Interviewer: How does an antibody grip exposed strands where greasy side chains lie among acidic and basic ones? That is the problem posed by this site on small ribosomal subunit protein uS17.

The target is: MNENTPEVEAAAKEGAHASSHERPYRKTLRGFVVSDKMDKTIVVEVEERVKHALYGKVLTKTNKFKAHDEDNVAGIGDRVLIMETRPLSATKRWRLVEVVEKAK

The starting antibody Fv is: VH: QVQLLESGGGLVQPGGSLRLSCAASGFTFSEYIMSWVRQAPGKGLEWVSGIEGEINRIYYADSVKGRFTISRDNSKNTLYLQMNSLRAEDTAVYYCARHRSRTLNVNDLDYWGQGTLVTVSS VL: QSVLTQPPSASGTPGQRVTISCSGSSSNKFTGNISWYQQLPGTAPKLLIYKNSERPSGVPDRFSGSKSGTSASLAISGLQSEDEADYYCSAWDLSLKAGVFGGGTKLTVL

Predicted starting complex, target first:
Amino acid sequence: MNENTPEVEAAAKEGAHASSHERPYRKTLRGFVVSDKMDKTIVVEVEERVKHALYGKVLTKTNKFKAHDEDNVAGIGDRVLIMETRPLSATKRWRLVEVVEKAK
Amino acid sequence: QVQLLESGGGLVQPGGSLRLSCAASGFTFSEYIMSWVRQAPGKGLEWVSGIEGEINRIYYADSVKGRFTISRDNSKNTLYLQMNSLRAEDTAVYYCARHRSRTLNVNDLDYWGQGTLVTVSS
Amino acid sequence: QSVLTQPPSASGTPGQRVTISCSGSSSNKFTGNISWYQQLPGTAPKLLIYKNSERPSGVPDRFSGSKSGTSASLAISGLQSEDEADYYCSAWDLSLKAGVFGGGTKLTVL
């Protein structure tokens, strides 16, 4: 299960998060924390570079996701990994998995 | 009620292989990050490897990369450690441990098994 | 390979307060949470403190933890003979992408 095939198969698309065929797979996103004002809640800005279908030019698309941070580990400017989860509130459908890099 | 029970330790020659198992009960195994931690006789604790429950991510200490493989079977509530190319310095008691937090960087191990001894000797 | 430094030993008499330090270097990435473990002789480690200062259920309040900058401290007040054990601090090292433990502190109750 080390570097398993399911992750590779989903990644054939774009760095996908495929798991083994027997394990649950949840979508993950990487981004930067832009708000940590609420208890156990962060807002993560995720940047996606997309190739314009018509012109081939690389464009930047950004979205914000509200994520659960049960232990209040992440702070503004941290680079984080979040994963899709069952809805925790009306707008909170992600949770913090890892702080990849701390803000300086 | 949380229980973790390691098995599969034993005596093995250098270069040999061994597979450890950890049977988990008393919690929803698939939701928790799990780790292996080892302790050489008379020495301190060394974190070995960890595996996520809900996503496909795996982590290794540099000392075991390329030789050890962590895995889990959520349908059997079992954590595994396949140890290959064993060396004398791999001699230790191996503990199975559960992470309290589902966030890796918190790295709190709230339940431990009693350990299984691996001896690598010729 | 421990990047967390603990004194190798500590001692005290019953009733006293003892502290055990845990230090990272200024160049490491341990700005996250510290946990502490107690290991009684012949037993598995037990979580004593998490998130720098939180106690799991069942851990007496005479055990306390704190963190300031790159240093953490475990304090044991009202020292008792059963506190004689090895104590380890732990954190996640962002550079290594691995858990790390301090080298451990053997506490002797005199």
């Amino acid at each position: 299960m080390n570097e398993n095939t399911p992750e590779v198969e989903a990644a054939a698309k774009e760095g996908a998060h495929a798991s083994s065929h027997e394990r649950p797979y949840r979508k993950t996103l990487r981004g930067f924390v832009v708000s940590d004002k609420m208890d156990k809640t962060i807002v993560v800005e995720v940047e996606e570079r997309v190739k314009h279908a018509l012109y081939g030019k690389v464009l930047t698309k950004t979205n914000k996701f509200k994520a659960h941070d049960e232990d209040n580990v992440a702070g503004i400017g941290d680079r984080v990994l979040i994963m899709e989860t069952r809805p925790l509130s009306a707008t909170k459908r992600w949770r913090l998995v890892e702080v990849v890099e701390k803000a300086k | 009620q949380v229980q973790l029970l390691e098995s599969g330790g034993g005596l093995v020659q250098p270069g040999g292989s061994l597979r450890l198992s950890c049977a988990a009960s008393g919690f929803t195994f698939s939701e928790y990050i799990m780790s292996w931690v080892r302790q050489a006789p008379g020495k301190g604790l060394e974190w070995v490897s960890g595996i996520e429950g809900e996503i496909n991510r795996i982590y290794y200490a540099d000392s075991v990369k390329g030789r050890f493989t962590i895995s889990r079977d959520n349908s059997k509530n079992t954590l595994y450690l396949q140890m290959n190319s064993l060396r004398a310095e791999d001699t230790a008691v191996y503990y199975c441990a559960r992470h309290r937090s589902r966030t890796l960087n918190v790295n709190d191990l709230d339940y431990w098994g009693q350990g299984t001894l691996v001896t690598v000797s010729s | 390979q421990s990047v967390l430094t603990q004194p190798p030993s500590a001692s005290g008499t019953p009733g006293q307060r003892v502290t055990i330090s845990c230090s990272g270097s200024s160049s490491n990435k341990f700005t996250g949470n510290i946990s502490w473990y107690q290991q009684l002789p012949g037993t598995a480690p037990k979580l004593l403190i998490y998130k720098n200062s939180e106690r799991p259920s069942g851990v007496p309040d005479r055990f306390s933890g704190s963190k300031s900058g790159t240093s953490a401290s475990l304090a044991i007040s009202g020292l008792q003979s059963e506190d004689e054990a090895d104590y380890y601090c732990s954190a996640w090292d962002l550079s290594l992408k691995a858990g790390v433990f301090g080298g451990g502190t053997k506490l002797t109750v005199l």

Designer: Every structure and binding effect here is computed, not measured, and may be mistaken. Numbering runs sequentially along each chain. I call antibody residues heavy or light; all others are the target's.

Interviewer: What does heavy I55W do in CDR-H2?

Designer: The isoleucine lies against Arg26, Thr28, Met83 and Val97, and its backbone hydrogen-bonds to Arg23. The mutation is a predicted loss. Tryptophan keeps Thr28, Met83 and Val97 but loses both arginines, and heavy Glu54 leaves Met83. Its bulk probably displaces the loop.

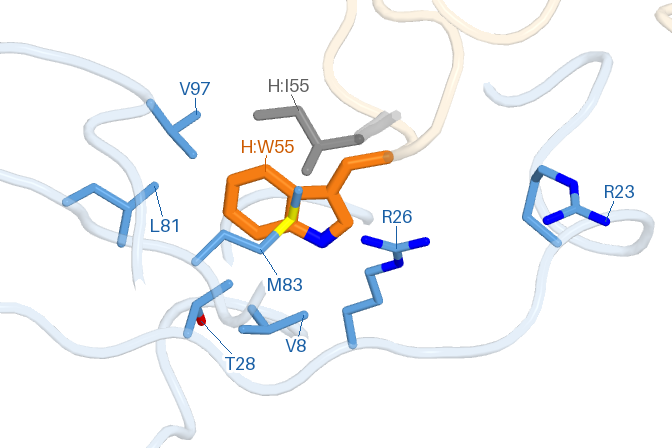
Heavy I55W near target Thr28, Met83 and Val97, with the old side chain gray, the new orange and target residues blue. Dashes in these pictures mark polar contacts in a single prediction; the text counts only contacts that most of the models share.

Interviewer: And heavy I51L, in the same loop?

Designer: This isoleucine only grazes Arg23. The prediction is essentially unchanged. Leucine finds no lasting contact, and heavy Ile55 loses its hydrogen bond to Arg23, which suggests that bond is dispensable.

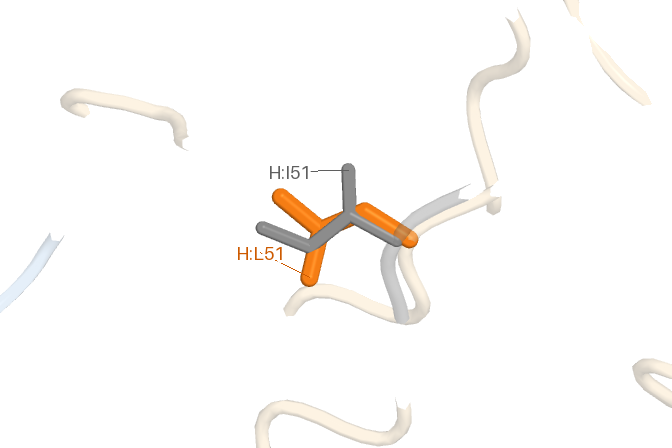
Heavy I51L, with the parent overlaid on the new pose and no target residue close enough to draw.

Interviewer: What about heavy I58V?

Designer: Heavy Ile58 just brushes Asn2, and the variant comes out level. Valine has no stable partner. The shifted pose trades that same Arg23 bond for contacts with Tyr25, Arg26 and Val73, apparently an even exchange.

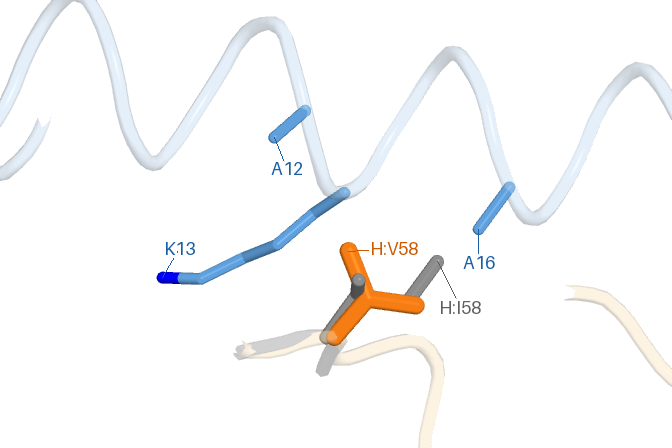
Heavy I58V near target Ala12, Lys13 and Ala16, with the parent overlaid on the new pose.

Interviewer: Suppose we combine heavy I51Y/light T31D?

Designer: The originals skim Arg23 and, from CDR-L1, Lys102, respectively. Predicted binding hardly moves. Tyrosine reaches Ala18, aspartate stays marginal, and light Lys97 bonds to the Val100 backbone as heavy Ile55 releases Arg23. Both mutated positions seem peripheral.

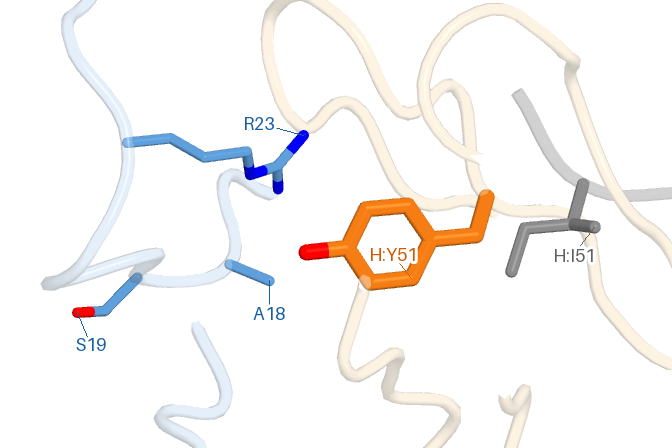
Heavy I51Y beside target Ala18, Ser19 and Arg23.

Interviewer: How does CDR-H3 take heavy S101K/N105Y?

Designer: The serine hydrogen-bonds to Asp71; the asparagine rests on Glu98 and Val99 and bonds to the latter's backbone. This is a large predicted loss. No reliable pose emerges. Either larger side chain might disrupt a close polar fit.

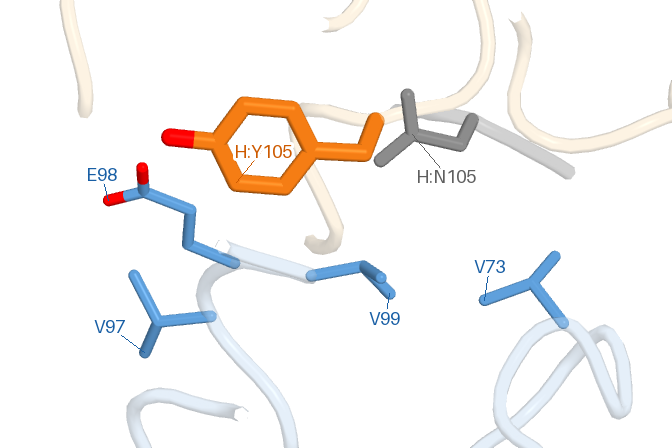
Heavy N105Y with target Val73, Val97, Glu98 and Val99.

Interviewer: What happens with light L94W in CDR-L3?

Designer: The leucine touches Lys102. The variant comes out ahead in the prediction and becomes the parent. Tryptophan spans Val73, Val99 and Lys102, while heavy Thr103 also meets Val73. The broad ring probably covers a hydrophobic patch beyond leucine's reach.

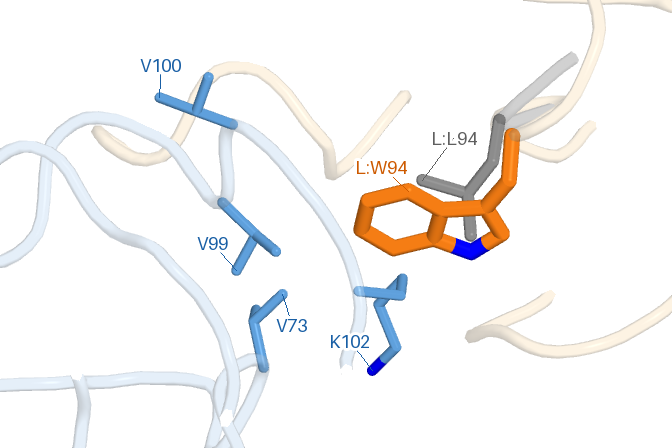
Light L94W with target Val73, Val99 and Lys102.

Interviewer: And heavy E31Q/T103Y on that parent?

Designer: The CDR-H1 glutamate forms a salt bridge with Arg86; the threonine contacts Val73 and Leu96 and bonds to the Leu96 backbone. The pair is expected to hurt badly. Without a trustworthy pose, I cannot separate lost charge pairing from possible crowding by tyrosine.

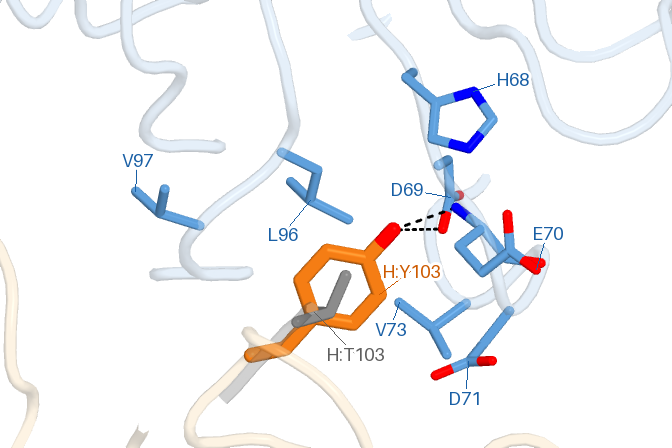
Heavy T103Y among target Asp71, Val73 and Leu96.

Interviewer: What about heavy R102K?

Designer: The arginine lies along Arg95 and hydrogen-bonds to it through its own backbone. The model sees little difference. Lysine keeps both interactions, so these seem not to require arginine, although heavy Glu54 loses its salt bridge to Arg95.

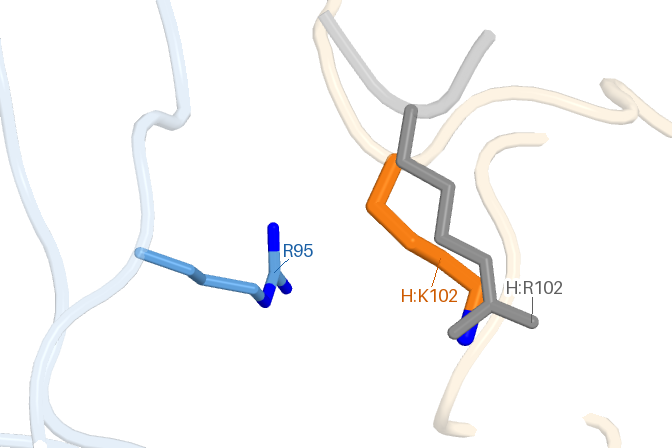
Heavy R102K beside target Arg95.

Interviewer: And heavy I58L?

Designer: In this parent the isoleucine has no persistent contact. The prediction stays about level. Leucine merely grazes Asn4, consistent with a position outside the main interface.

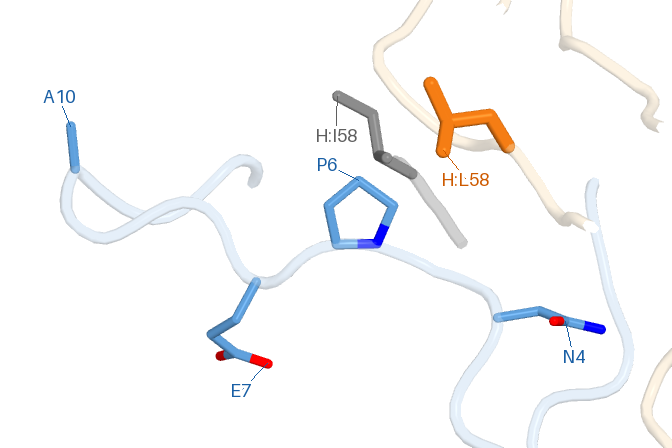
Heavy I58L near target Asn4, Pro6 and Glu7.

Interviewer: How does heavy G53D/V106Y fare?

Designer: The glycine sits at the edge of Arg23, and the valine lightly meets Asp71 and Val73. The variant is far less likely to bind, by the model. Its placement is uncertain; both mutations add bulk, and either might distort its loop.

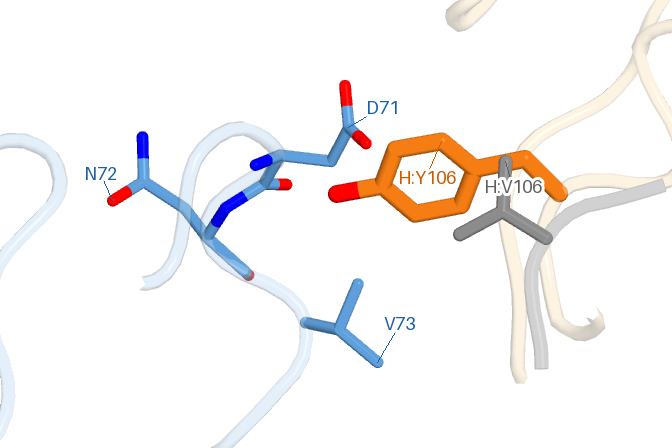
Heavy V106Y near target Asp71, Asn72 and Val73, with the variant overlaid on the parent's pose.

Interviewer: What does heavy N105P do?

Designer: The asparagine touches Val99 and bonds to its backbone. Replacing it brings a large predicted loss. Proline makes no lasting contact, and CDR-H2 loses some packing on Met83 and Thr28, though CDR-H3 gains some elsewhere. Proline cannot donate a hydrogen bond and constrains the backbone; either could matter.

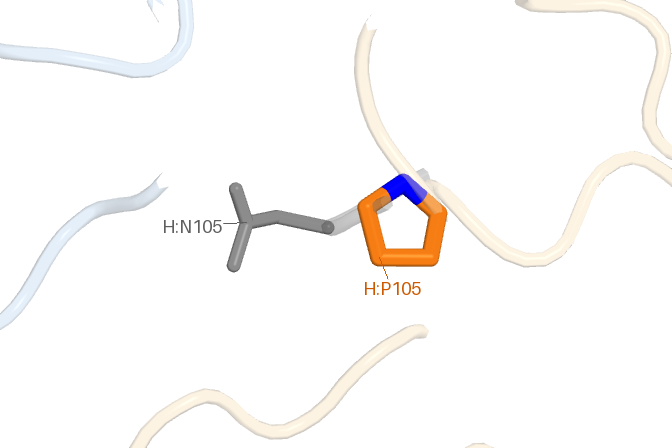
Heavy N105P, with the parent overlaid on the new pose and no target residue within drawing range.

Interviewer: And heavy R102W/T103Y?

Designer: The arginine holds Arg95, and the threonine holds Val73 and Leu96. This is a much poorer predicted binder, with no dependable pose. Aromatic rings may not fit so near the strand. Both variants containing heavy T103Y fare badly, but neither isolates it.

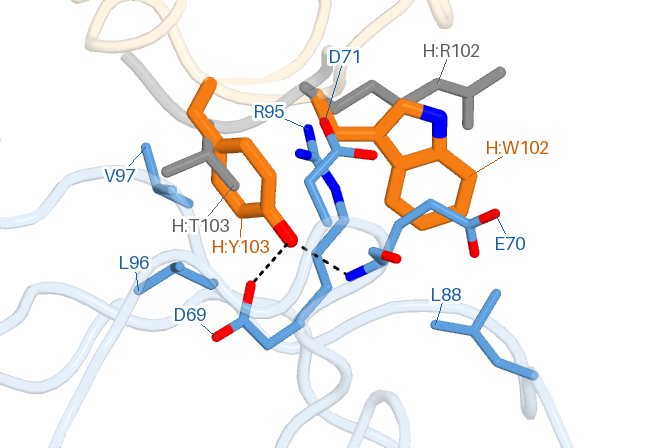
Heavy R102W/T103Y with target Asp71, Arg95 and Leu96.

Interviewer: What about heavy R100K/light W94V?

Designer: The arginine pairs with Asp71, and the tryptophan covers Val73, Val99 and Lys102. The variant falls behind in the prediction. Lysine loses the salt bridge, valine retains only Lys102, and heavy Thr103 leaves Val73. Shorter reach at either position could explain it.

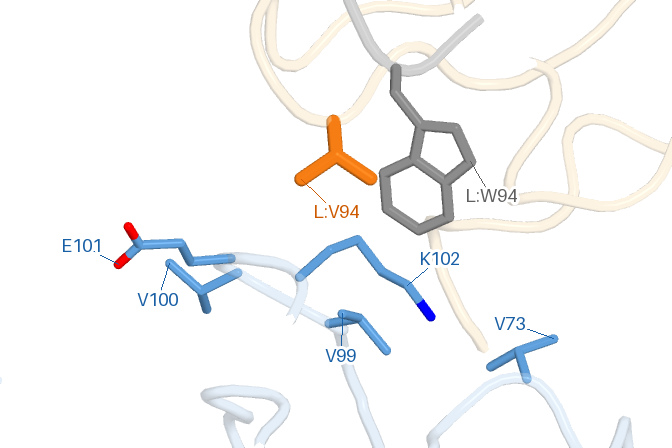
Light W94V with target Val73, Val99 and Lys102.

Interviewer: What does heavy S101K do alone?

Designer: It replaces the serine bonded to Asp71, and is expected to hurt severely. There is no credible pose to inspect, but I infer that a small hydroxyl fits where a long lysine cannot, despite its complementary charge. This mutation could account for the earlier heavy S101K/N105Y result.

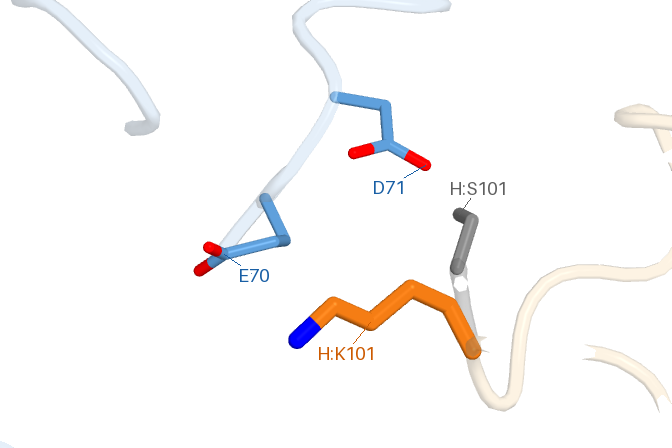
Heavy S101K beside target Glu70 and Asp71.

Interviewer: And heavy E52L/light W94L?

Designer: The glutamate pairs with Arg95 and touches Val97; the tryptophan covers its valine patch and Lys102. The prediction is roughly a tie, so the parent stays. Heavy Leu52 keeps only Val97, and light Leu94 only Lys102. Since tryptophan helped earlier, the heavy mutation may offset its removal.

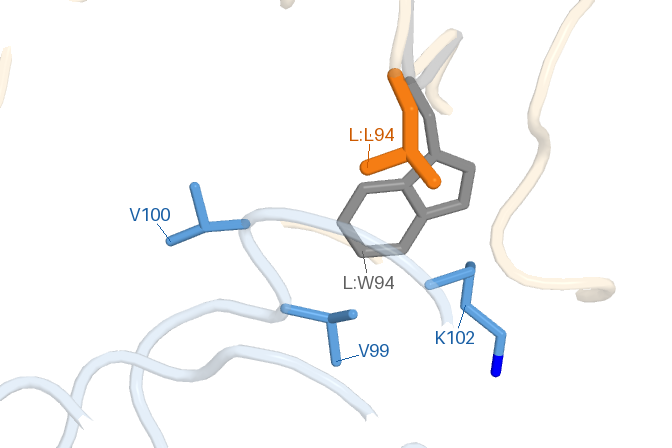
Light W94L near target Val99, Val100 and Lys102, with the parent overlaid on the new pose.

Interviewer: How about heavy N56D?

Designer: The asparagine has glancing contacts with Glu7, Ala10 and Ala11. There is no clear predicted gain or loss. Aspartate holds nothing steadily, so those contacts probably contribute little.

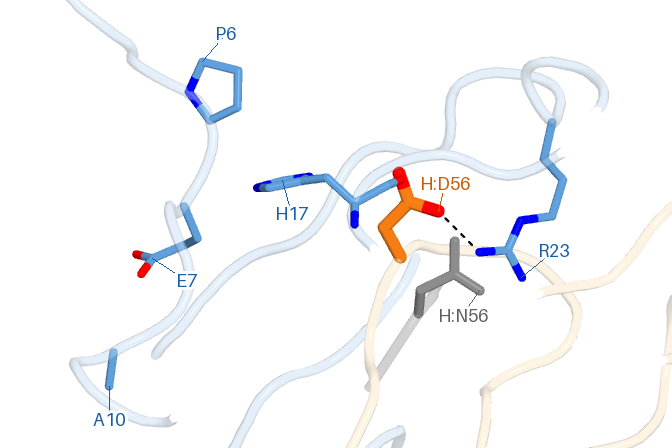
Heavy N56D near target Glu7, Ala10 and Arg23.

Interviewer: And heavy N56I/L104E?

Designer: Besides that asparagine, this replaces a leucine that lies against Glu98 and pairs backbone to backbone with Val97. The variant comes out far behind in the prediction. Isoleucine meets Ser20. Glutamate keeps the backbone bond but loses the Glu98 packing, and heavy Thr103 loses its Leu96 bond. Repulsion from Glu98 is plausible, though the mutations are not separated.

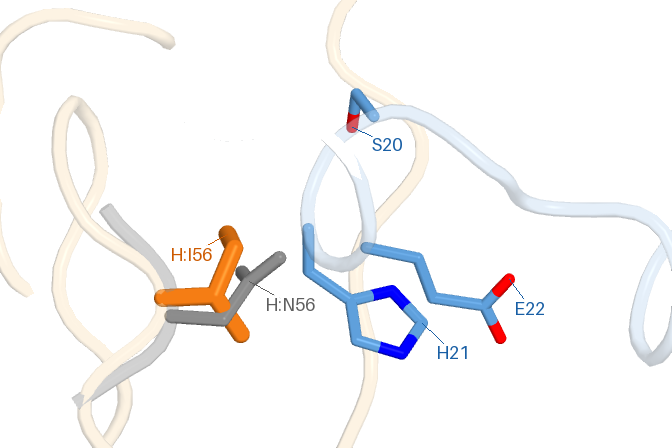
Heavy N56I near target Ser20, His21 and Glu22, with the parent overlaid on the new pose.

Interviewer: What happens with heavy E52H/I55V?

Designer: The glutamate contacts Arg95 and Val97; the isoleucine sits against Thr28, Leu81, Met83 and Val97. The pair is a predicted gain and is carried forward. Histidine meets Met83 and Val97, and valine keeps all but Leu81. Heavy Glu54 now lies against Arg26 with a bond between their backbones, and heavy Asn56 reaches Tyr25. The heavy Glu54 salt bridge to Arg95 goes, as do CDR-H3's hydrogen bonds to Arg95 and Leu96. Together, the mutations may let CDR-H2 settle more snugly.

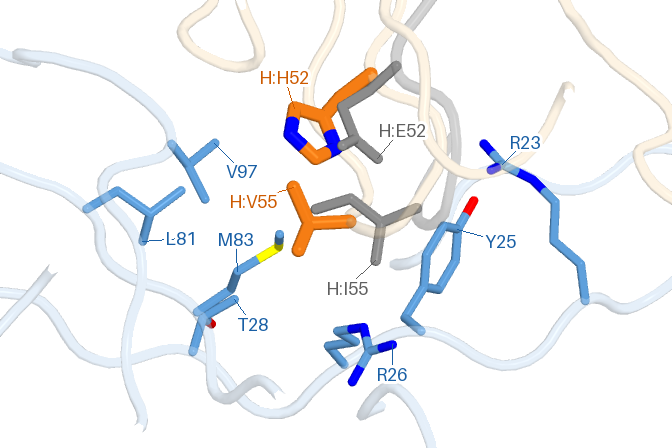
Heavy E52H/I55V with target Tyr25, Arg26, Thr28, Met83 and Val97.

Interviewer: Which design is best overall?

Designer: The one carrying heavy E52H/I55V and light L94W. It is a better predicted binder than the start, with a confidently modelled interface.

Its sequence is: VH: QVQLLESGGGLVQPGGSLRLSCAASGFTFSEYIMSWVRQAPGKGLEWVSGIHGEVNRIYYADSVKGRFTISRDNSKNTLYLQMNSLRAEDTAVYYCARHRSRTLNVNDLDYWGQGTLVTVSS VL: QSVLTQPPSASGTPGQRVTISCSGSSSNKFTGNISWYQQLPGTAPKLLIYKNSERPSGVPDRFSGSKSGTSASLAISGLQSEDEADYYCSAWDWSLKAGVFGGGTKLTVL

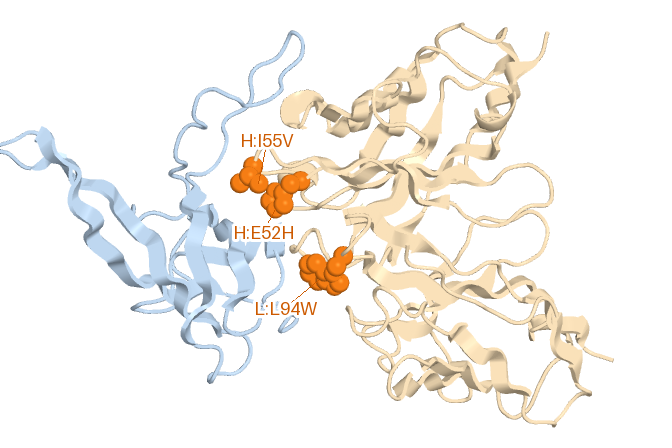
The whole final complex, with the target pale blue, the binder pale orange and side chains that differ from the start as orange spheres.

Interviewer: So what does this target want from a binder?

Designer: The predictions favor a closely fitted CDR-H3. Heavy Leu104 and Asn105 bond to the backbone at Val97 and Val99, while heavy Arg100, small heavy Ser101 and light Lys51 engage Asp71. Flanking that, they favor a broad aromatic at light 94 over Val73 and Val99, and histidine with compact valine at heavy 52 and 55 over Met83 and Val97. Heavy 51 and 58 tolerate the changes tried.

They disfavor tryptophan at heavy 55, lysine at heavy 101 and proline at heavy 105. Paired mutations also warn, less certainly, against aromatics at heavy 102, 103 and 106, and acids at heavy 53 and 104. Extra bulk seems useful where it reaches an uncovered hydrophobic patch, and costly where a loop already fits closely.